# A nanobody against an ArnR1-like winged helix-turn-helix protein

The starting design was a 115-residue nanobody (VHH) set against a mostly helical surface of an ArnR1-like winged helix-turn-helix domain-containing protein from Metallosphaera. All structures and binding effects described here were computed, not measured.

Target sequence, possibly one domain of the protein: MTTKRRGKLEIYLDILSICAMGGKKTEIMYRANLSYDLLNKYLNDLEQNGFIVTTGNLRCLTDKGQRLLDLLVKRENVRKEVEDLEFRISMMTSRAGSLKEIEISKIN

Starting design: QLQLVESGGGLVQAGGSMRLSCAASRNIRFYSMGWHRQAPGKQRELVAKIDGSSTYYADSVKGRFTISRDNTKNTVYLQMNSLKVEDTAVYYCAALASTDIQIYWGQGTQVTVSS

Predicted starting complex, target first:
Amino acid sequence: MTTKRRGKLEIYLDILSICAMGGKKTEIMYRANLSYDLLNKYLNDLEQNGFIVTTGNLRCLTDKGQRLLDLLVKRENVRKEVEDLEFRISMMTSRAGSLKEIEISKIN
Amino acid sequence: QLQLVESGGGLVQAGGSMRLSCAASRNIRFYSMGWHRQAPGKQRELVAKIDGSSTYYADSVKGRFTISRDNTKNTVYLQMNSLKVEDTAVYYCAALASTDIQIYWGQGTQVTVSS
């Protein structure tokens, strides 16, 4: 399994993905599972760095924000692929370890 | 993975109408569906969104564009009426899953409005 909690980039990915469809603040807070203070910190950071703009009550992507989102989506896909490979390797080496342990021992 | 394929774009005279379609590879019931557009040299903008029975329209298209969905055909439509030269852009279909935060994009379809 990968990390047990979200890093900054995973939170950015969640926020920017919602903002791609125009995100209300309350929607982002609930769906990205952020406290009010943490949400405000991330939204301010993203807006100050030019990744989102506020249009009415919606947070929307800028061109820069869209480019960041595309990179984060690609990063997430690669991360999931690595995670899958690691799981498959673990199954092979654990089964080999279990077969060695049957030979040497058993696991699960 | 959700795949989105836009169709219906092309050349149209100002004042005309055009309907874009976005065919999804999976059931779209649990997705927020939207249309974006990007004109040369401009930022991509959300044009319309449909989420359940709720809709959103950018001010620049209100009253002229209508988003709709047909869940039995897994298709989202953008009916564009009273087209203006300023509506010329590549139009992209987008989907955001309701349960997981996962955004999907189509490849885009060109709409060109001539005067």

Numbering runs sequentially along each chain and follows no antibody scheme. Residues belong to the nanobody unless identified as the target's.

In CDR3, L96, I101 and I103 lay along the target's helical stretch from D14 to M21, while the backbones of A97 and S98 hydrogen-bonded to target R31. From CDR2, K49 bonded to the backbone of target M21 and G22, and Y56 rested on target L58. The framework also took part: H36, L46 and W105 gathered around target A20 and M21, and Q43 and R44 met target D63.

## The CDR3 face and neighbouring CDR2

Predicted binding after S98L was about the same, so the starting sequence remained the working design. Leucine kept the hydrogen bond to target R31, as might be expected of a bond made through the backbone. Elsewhere, R44 lost its backbone bond to target D63 at no evident cost.

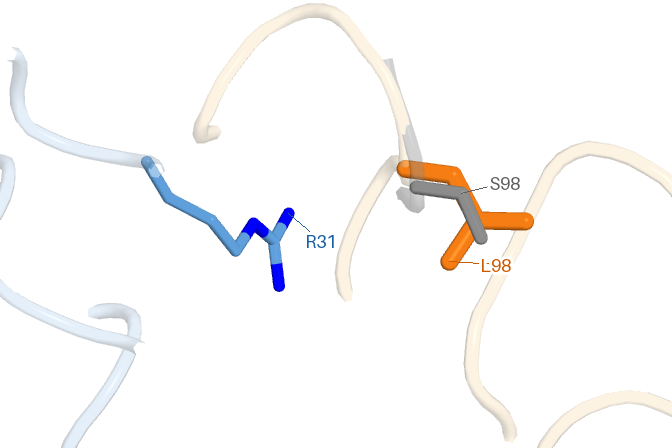
S98L beside target R31, with the old side chain in gray, the new one in orange and the target in blue. Here and below, any dashes link polar atoms that lie close in one sampled model; a bond that most other predictions lack is treated as absent in the text.

For S98D with I101Y, the computed change in binding was a large decrease, and the mutant was dropped. It could not be placed reliably on the target. I101 had fitted among target D14, I18, R31 and A32, where tyrosine may have been too bulky, although the new charge at 98 could also have been responsible.

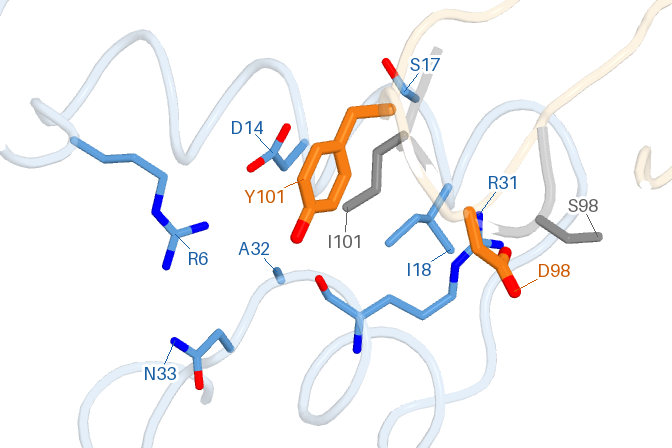
I101Y and S98D laid onto the earlier pose, near target D14, I18, R31 and A32.

In the presence of S54D and Q102W, modelled binding appeared greatly diminished, and the working design stayed unchanged. The nanobody adopted a different pose. Position 54 in CDR2 had no steady contact before or after, and W102 in CDR3 found none where glutamine had grazed target K80. These contacts did not explain the loss or show which substitution caused it.

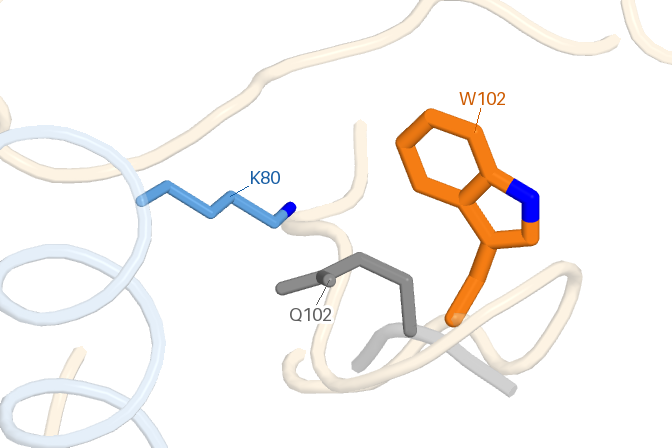
Q102W, shown with target K80.

Upon substitution of K49A and I103H, the complex was predicted to form far less readily, and neither was kept. No dependable pose emerged. Alanine could not supply lysine's hydrogen bonds to the backbone of target M21 and G22, while histidine put a polar ring where isoleucine had lain against target S17, A20, M21 and L69. Either change might have been enough.

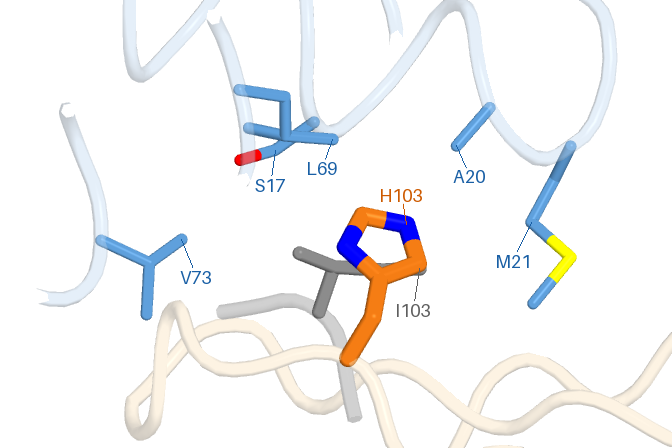
I103H among target S17, A20, M21, L69 and V73.

## Around target M21 and the helix bearing V73

Predicted binding after A94P and S98L was stronger, and this mutant became the working design. At the base of CDR3, alanine had only brushed target M21, whereas the proline ring settled against it. H36 also gained packing against target A20, while position 98 traded its backbone bond to target R31 for a faint contact. Since S98L alone had been neutral, proline was the likelier source of the gain.

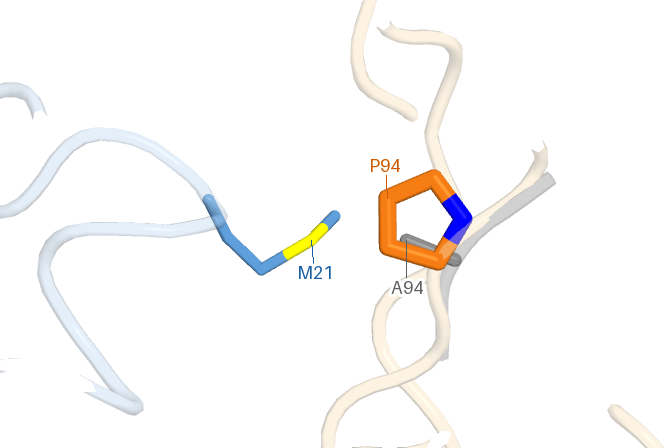
A94P next to target M21.

For S32I with Q102W, the computed change in binding was an increase, and both were carried forward. In CDR1, isoleucine pressed against target M21, which serine had scarcely reached. Tryptophan exchanged a glancing contact with target K80 for a place along target V73, E76 and N77. D51 gained a salt bridge to target R31, while hydrogen bonds from Q38 to target D63 and from the A97 backbone to target R31 disappeared.

Both larger side chains plausibly buried more surface, but their shares could not be separated. Q102W had earlier been part of a poor mutant, so its worth may have depended on the substitutions around it.

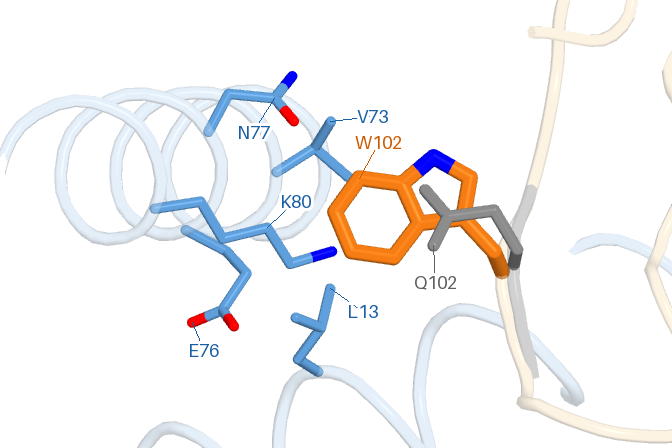
Q102W with target L13, V73, E76, N77 and K80.

In the presence of the reversion P94A, modelled binding appeared greatly diminished, so proline stayed. Without the ring that had rested on target M21, the nanobody had no well-defined placement. This single substitution showed how much the working design relied on position 94, perhaps both for filling space and for shaping the start of CDR3.

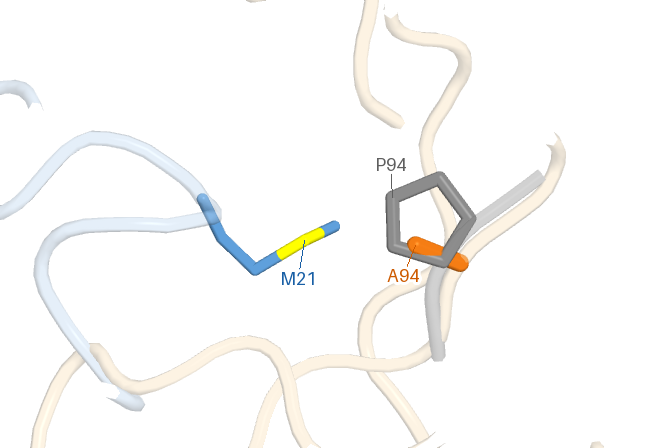
P94A laid onto the earlier pose beside target M21.

Upon substitution of I32S and W102R, the complex was predicted to form far less readily, and the mutant was set aside. Serine again fell almost short of target M21. Arginine hydrogen-bonded to target N77, but gave up tryptophan's packing and brought a positive charge near target K80. The D51 salt bridge went, as did contacts from Q43 to target D63 and from I101 to target A32. Hydrogen bonds gained by Q38, R44 and A97 evidently did not compensate.

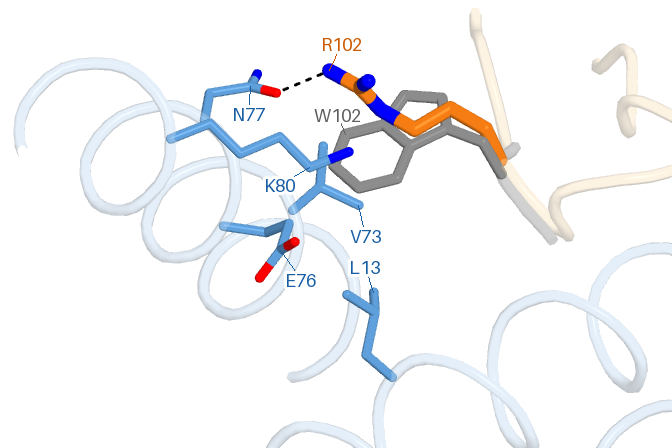
W102R with target L13, V73, E76, N77 and K80.

## The CDR3 loop and the CDR2 contact at target G22

Predicted binding after D100P was stronger, and the proline joined the working design. Neither residue touched the target steadily, so contacts did not explain the gain. Proline may have stiffened CDR3 in a useful shape, or removing the negative charge may have helped.

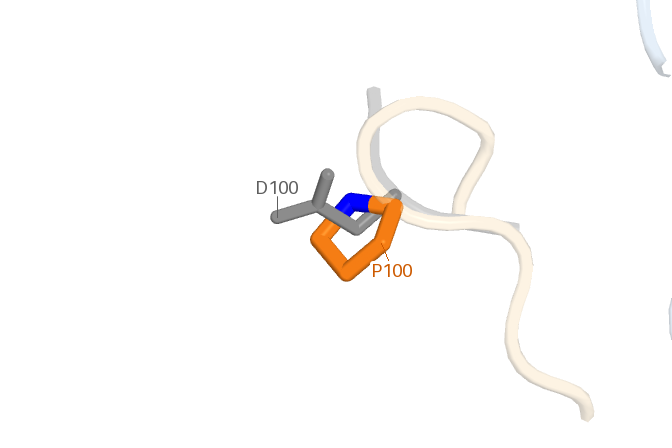
D100P, with no target residue close enough to be drawn.

For K49R, the computed change in binding was negligible, and lysine was retained. Arginine still lay against target M21 and bonded to its backbone, although the bond to target G22 and the contact between I103 and target A20 were lost. Another long, positively charged hydrogen-bond donor apparently served about as well.

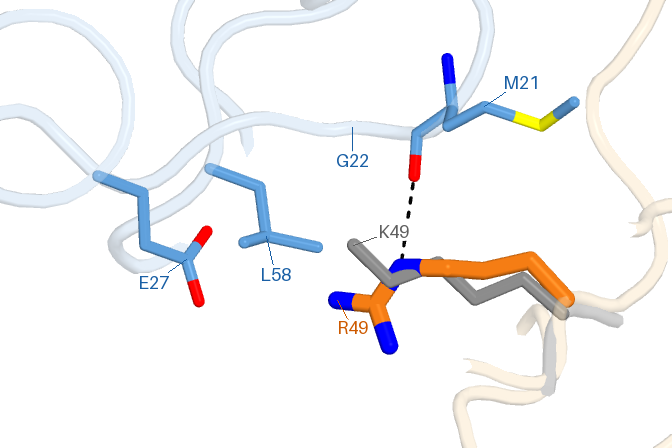
K49R near target M21, G22, E27 and L58.

In the presence of L98W and I103Q, modelled binding appeared greatly diminished, and both were discarded. In the working design, L98 by now leaned on target R31, and I103 on target S17, A20 and L69. The mutant had no reliable pose. Polar glutamine may have suited that largely nonpolar patch poorly, or tryptophan may have been too large at 98.

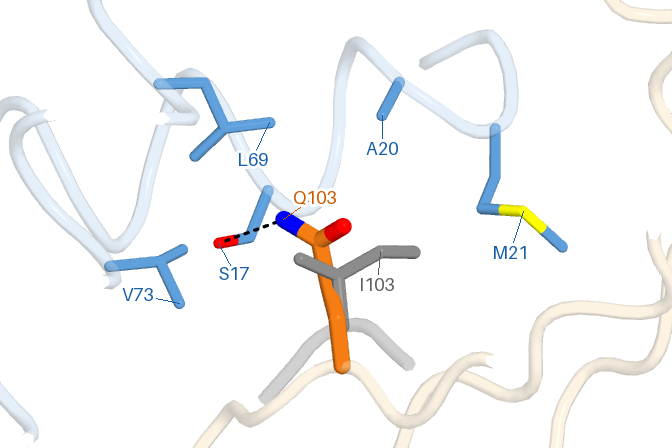
I103Q among target S17, A20, M21, L69 and V73.

Upon substitution of P100E, the complex was predicted to form less readily, so P100 remained. Glutamate just reached target K80, where proline had made no steady contact, but the opposite charges brought no net benefit. Both acidic residues had now fared worse than proline here, consistent with either a preference for a constrained loop or a penalty for negative charge.

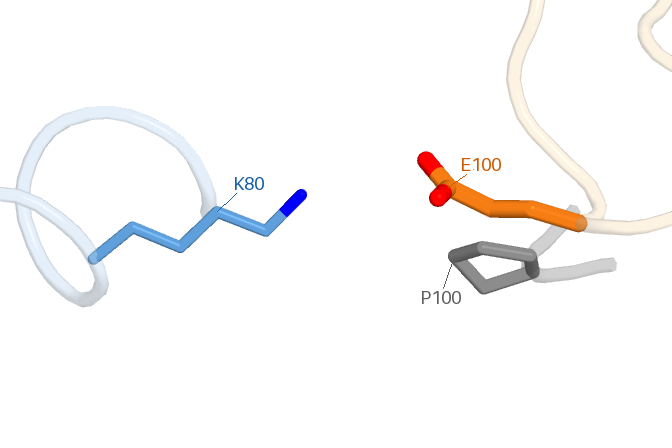
P100E, shown with target K80.

## The central patch from target D14 to M21

Predicted binding after P94T and I101V was about the same, and the working design was left as it was. Threonine only skimmed target M21, and the shorter valine kept target D14 and I18 but lost target A32. I32 also slipped off target M21, and I103 and W105 off target A20. The thinner contacts did not explain the unchanged outcome. Proline was evidently not the only workable residue at 94, and branched threonine may have supplied bulk or backbone restraint that alanine lacked.

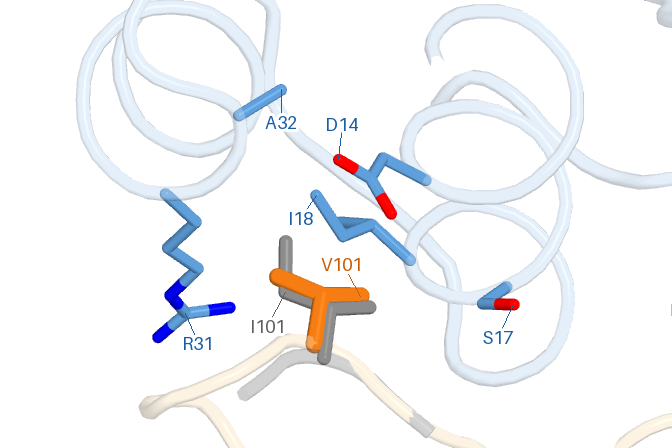
I101V among target D14, S17, I18, R31 and A32.

For P94A with L98G, the computed change in binding was a large decrease, and the mutant was not taken up. The side chains that had met target M21 and R31 were cut back, and no trustworthy pose remained. P94A alone had already caused a large loss, so this said little about glycine at 98.

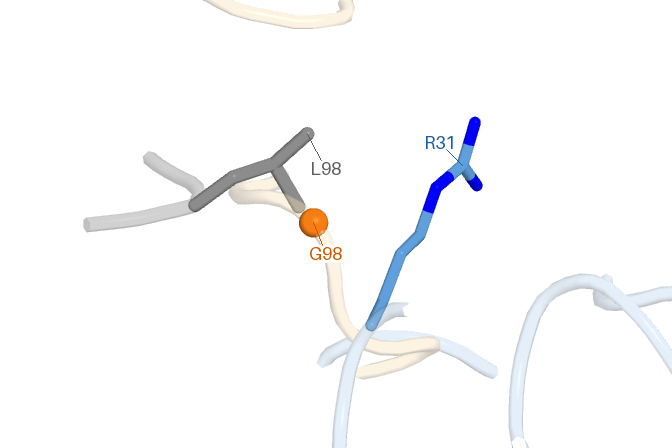
L98G laid onto the earlier pose beside target R31.

In the presence of I32T and I103P, modelled binding appeared diminished, and both isoleucines were kept. Threonine still met target M21. Proline held on to target S17 and L69 but exchanged target A20 for V73, and I101 lost target A32. A reshaped CDR3 or a more polar neighbour for the target's methionine could each have contributed.

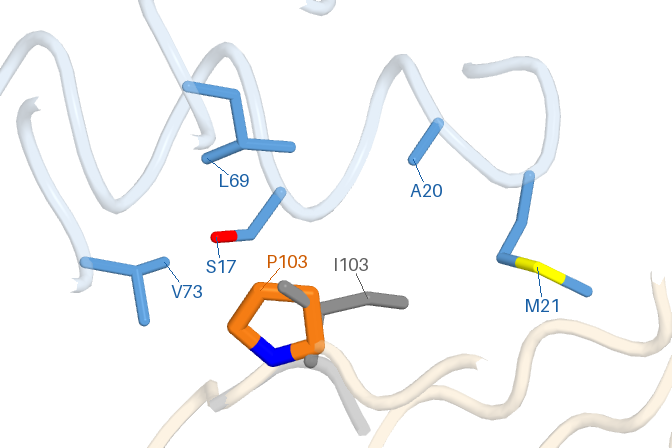
I103P among target S17, A20, M21, L69 and V73.

Upon substitution of L96N and I103W, the complex was predicted to form far less readily, and the pair was rejected. The mutant's position on the target was uncertain. Asparagine made polar a side chain that had covered target S17, I18 and M21, and tryptophan may have overfilled the space by target S17, A20 and L69. Neither effect was isolated.

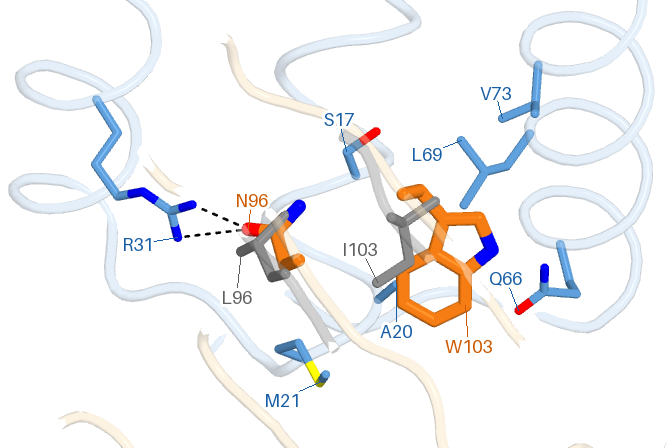
I103W and L96N with target residues including S17, A20, M21, R31 and L69.

Predicted binding after G34F was far weaker, and glycine stayed. This CDR1 residue had sat just within reach of target M21, and with phenylalanine no convincing pose was found. The ring probably took up room needed by the methionine or by neighbouring nanobody side chains.

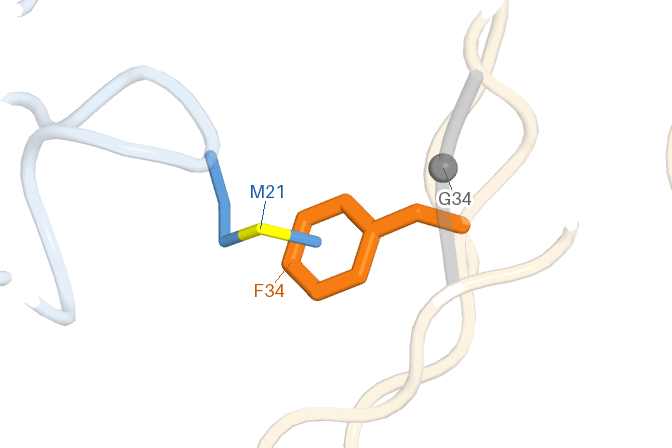
G34F next to target M21.

## The interface as a whole

The best design overall carried S32I, A94P, S98L, D100P and Q102W. Its predicted binding was far stronger than that of the starting design, and its interface was modelled with confidence.

Final design: QLQLVESGGGLVQAGGSMRLSCAASRNIRFYIMGWHRQAPGKQRELVAKIDGSSTYYADSVKGRFTISRDNTKNTVYLQMNSLKVEDTAVYYCPALALTPIWIYWGQGTQVTVSS

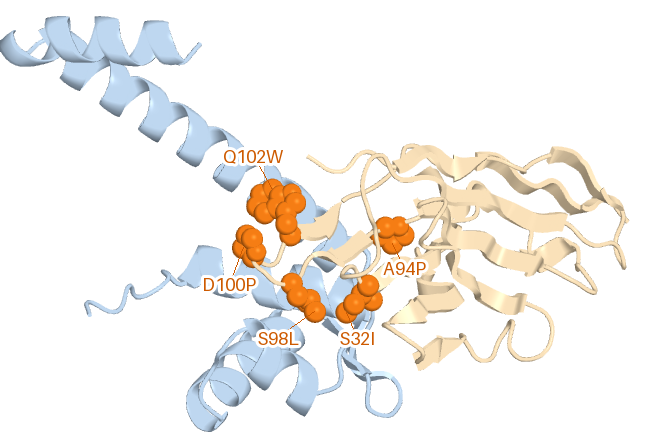
The whole final complex, with the target in pale blue, the nanobody in pale orange and the side chains that differ from the start as orange spheres.

The predictions favored a close, mostly nonpolar enclosure of target M21, built from I32, L46, P94 and L96, with glycine leaving room at 34. Polar contacts bordered it: H36 and a long basic residue at 49 bonded to the target's backbone, and acidic D51 paired with target R31. Along CDR3, they favored medium-sized aliphatic residues at 101 and 103, tryptophan at 102 against target V73, E76 and N77, and proline at 100. Position 98 accepted serine or leucine.

The clearest things to avoid, each tested alone, were alanine at 94, phenylalanine at 34 and acidic residues at 100. With less certainty, because the substitutions came in pairs, the predictions also argued against polar residues at 32, 96 and 103, large aromatics at 98, 101 and 103, aspartate at 54 or 98, and a positive charge at 102 beside target K80.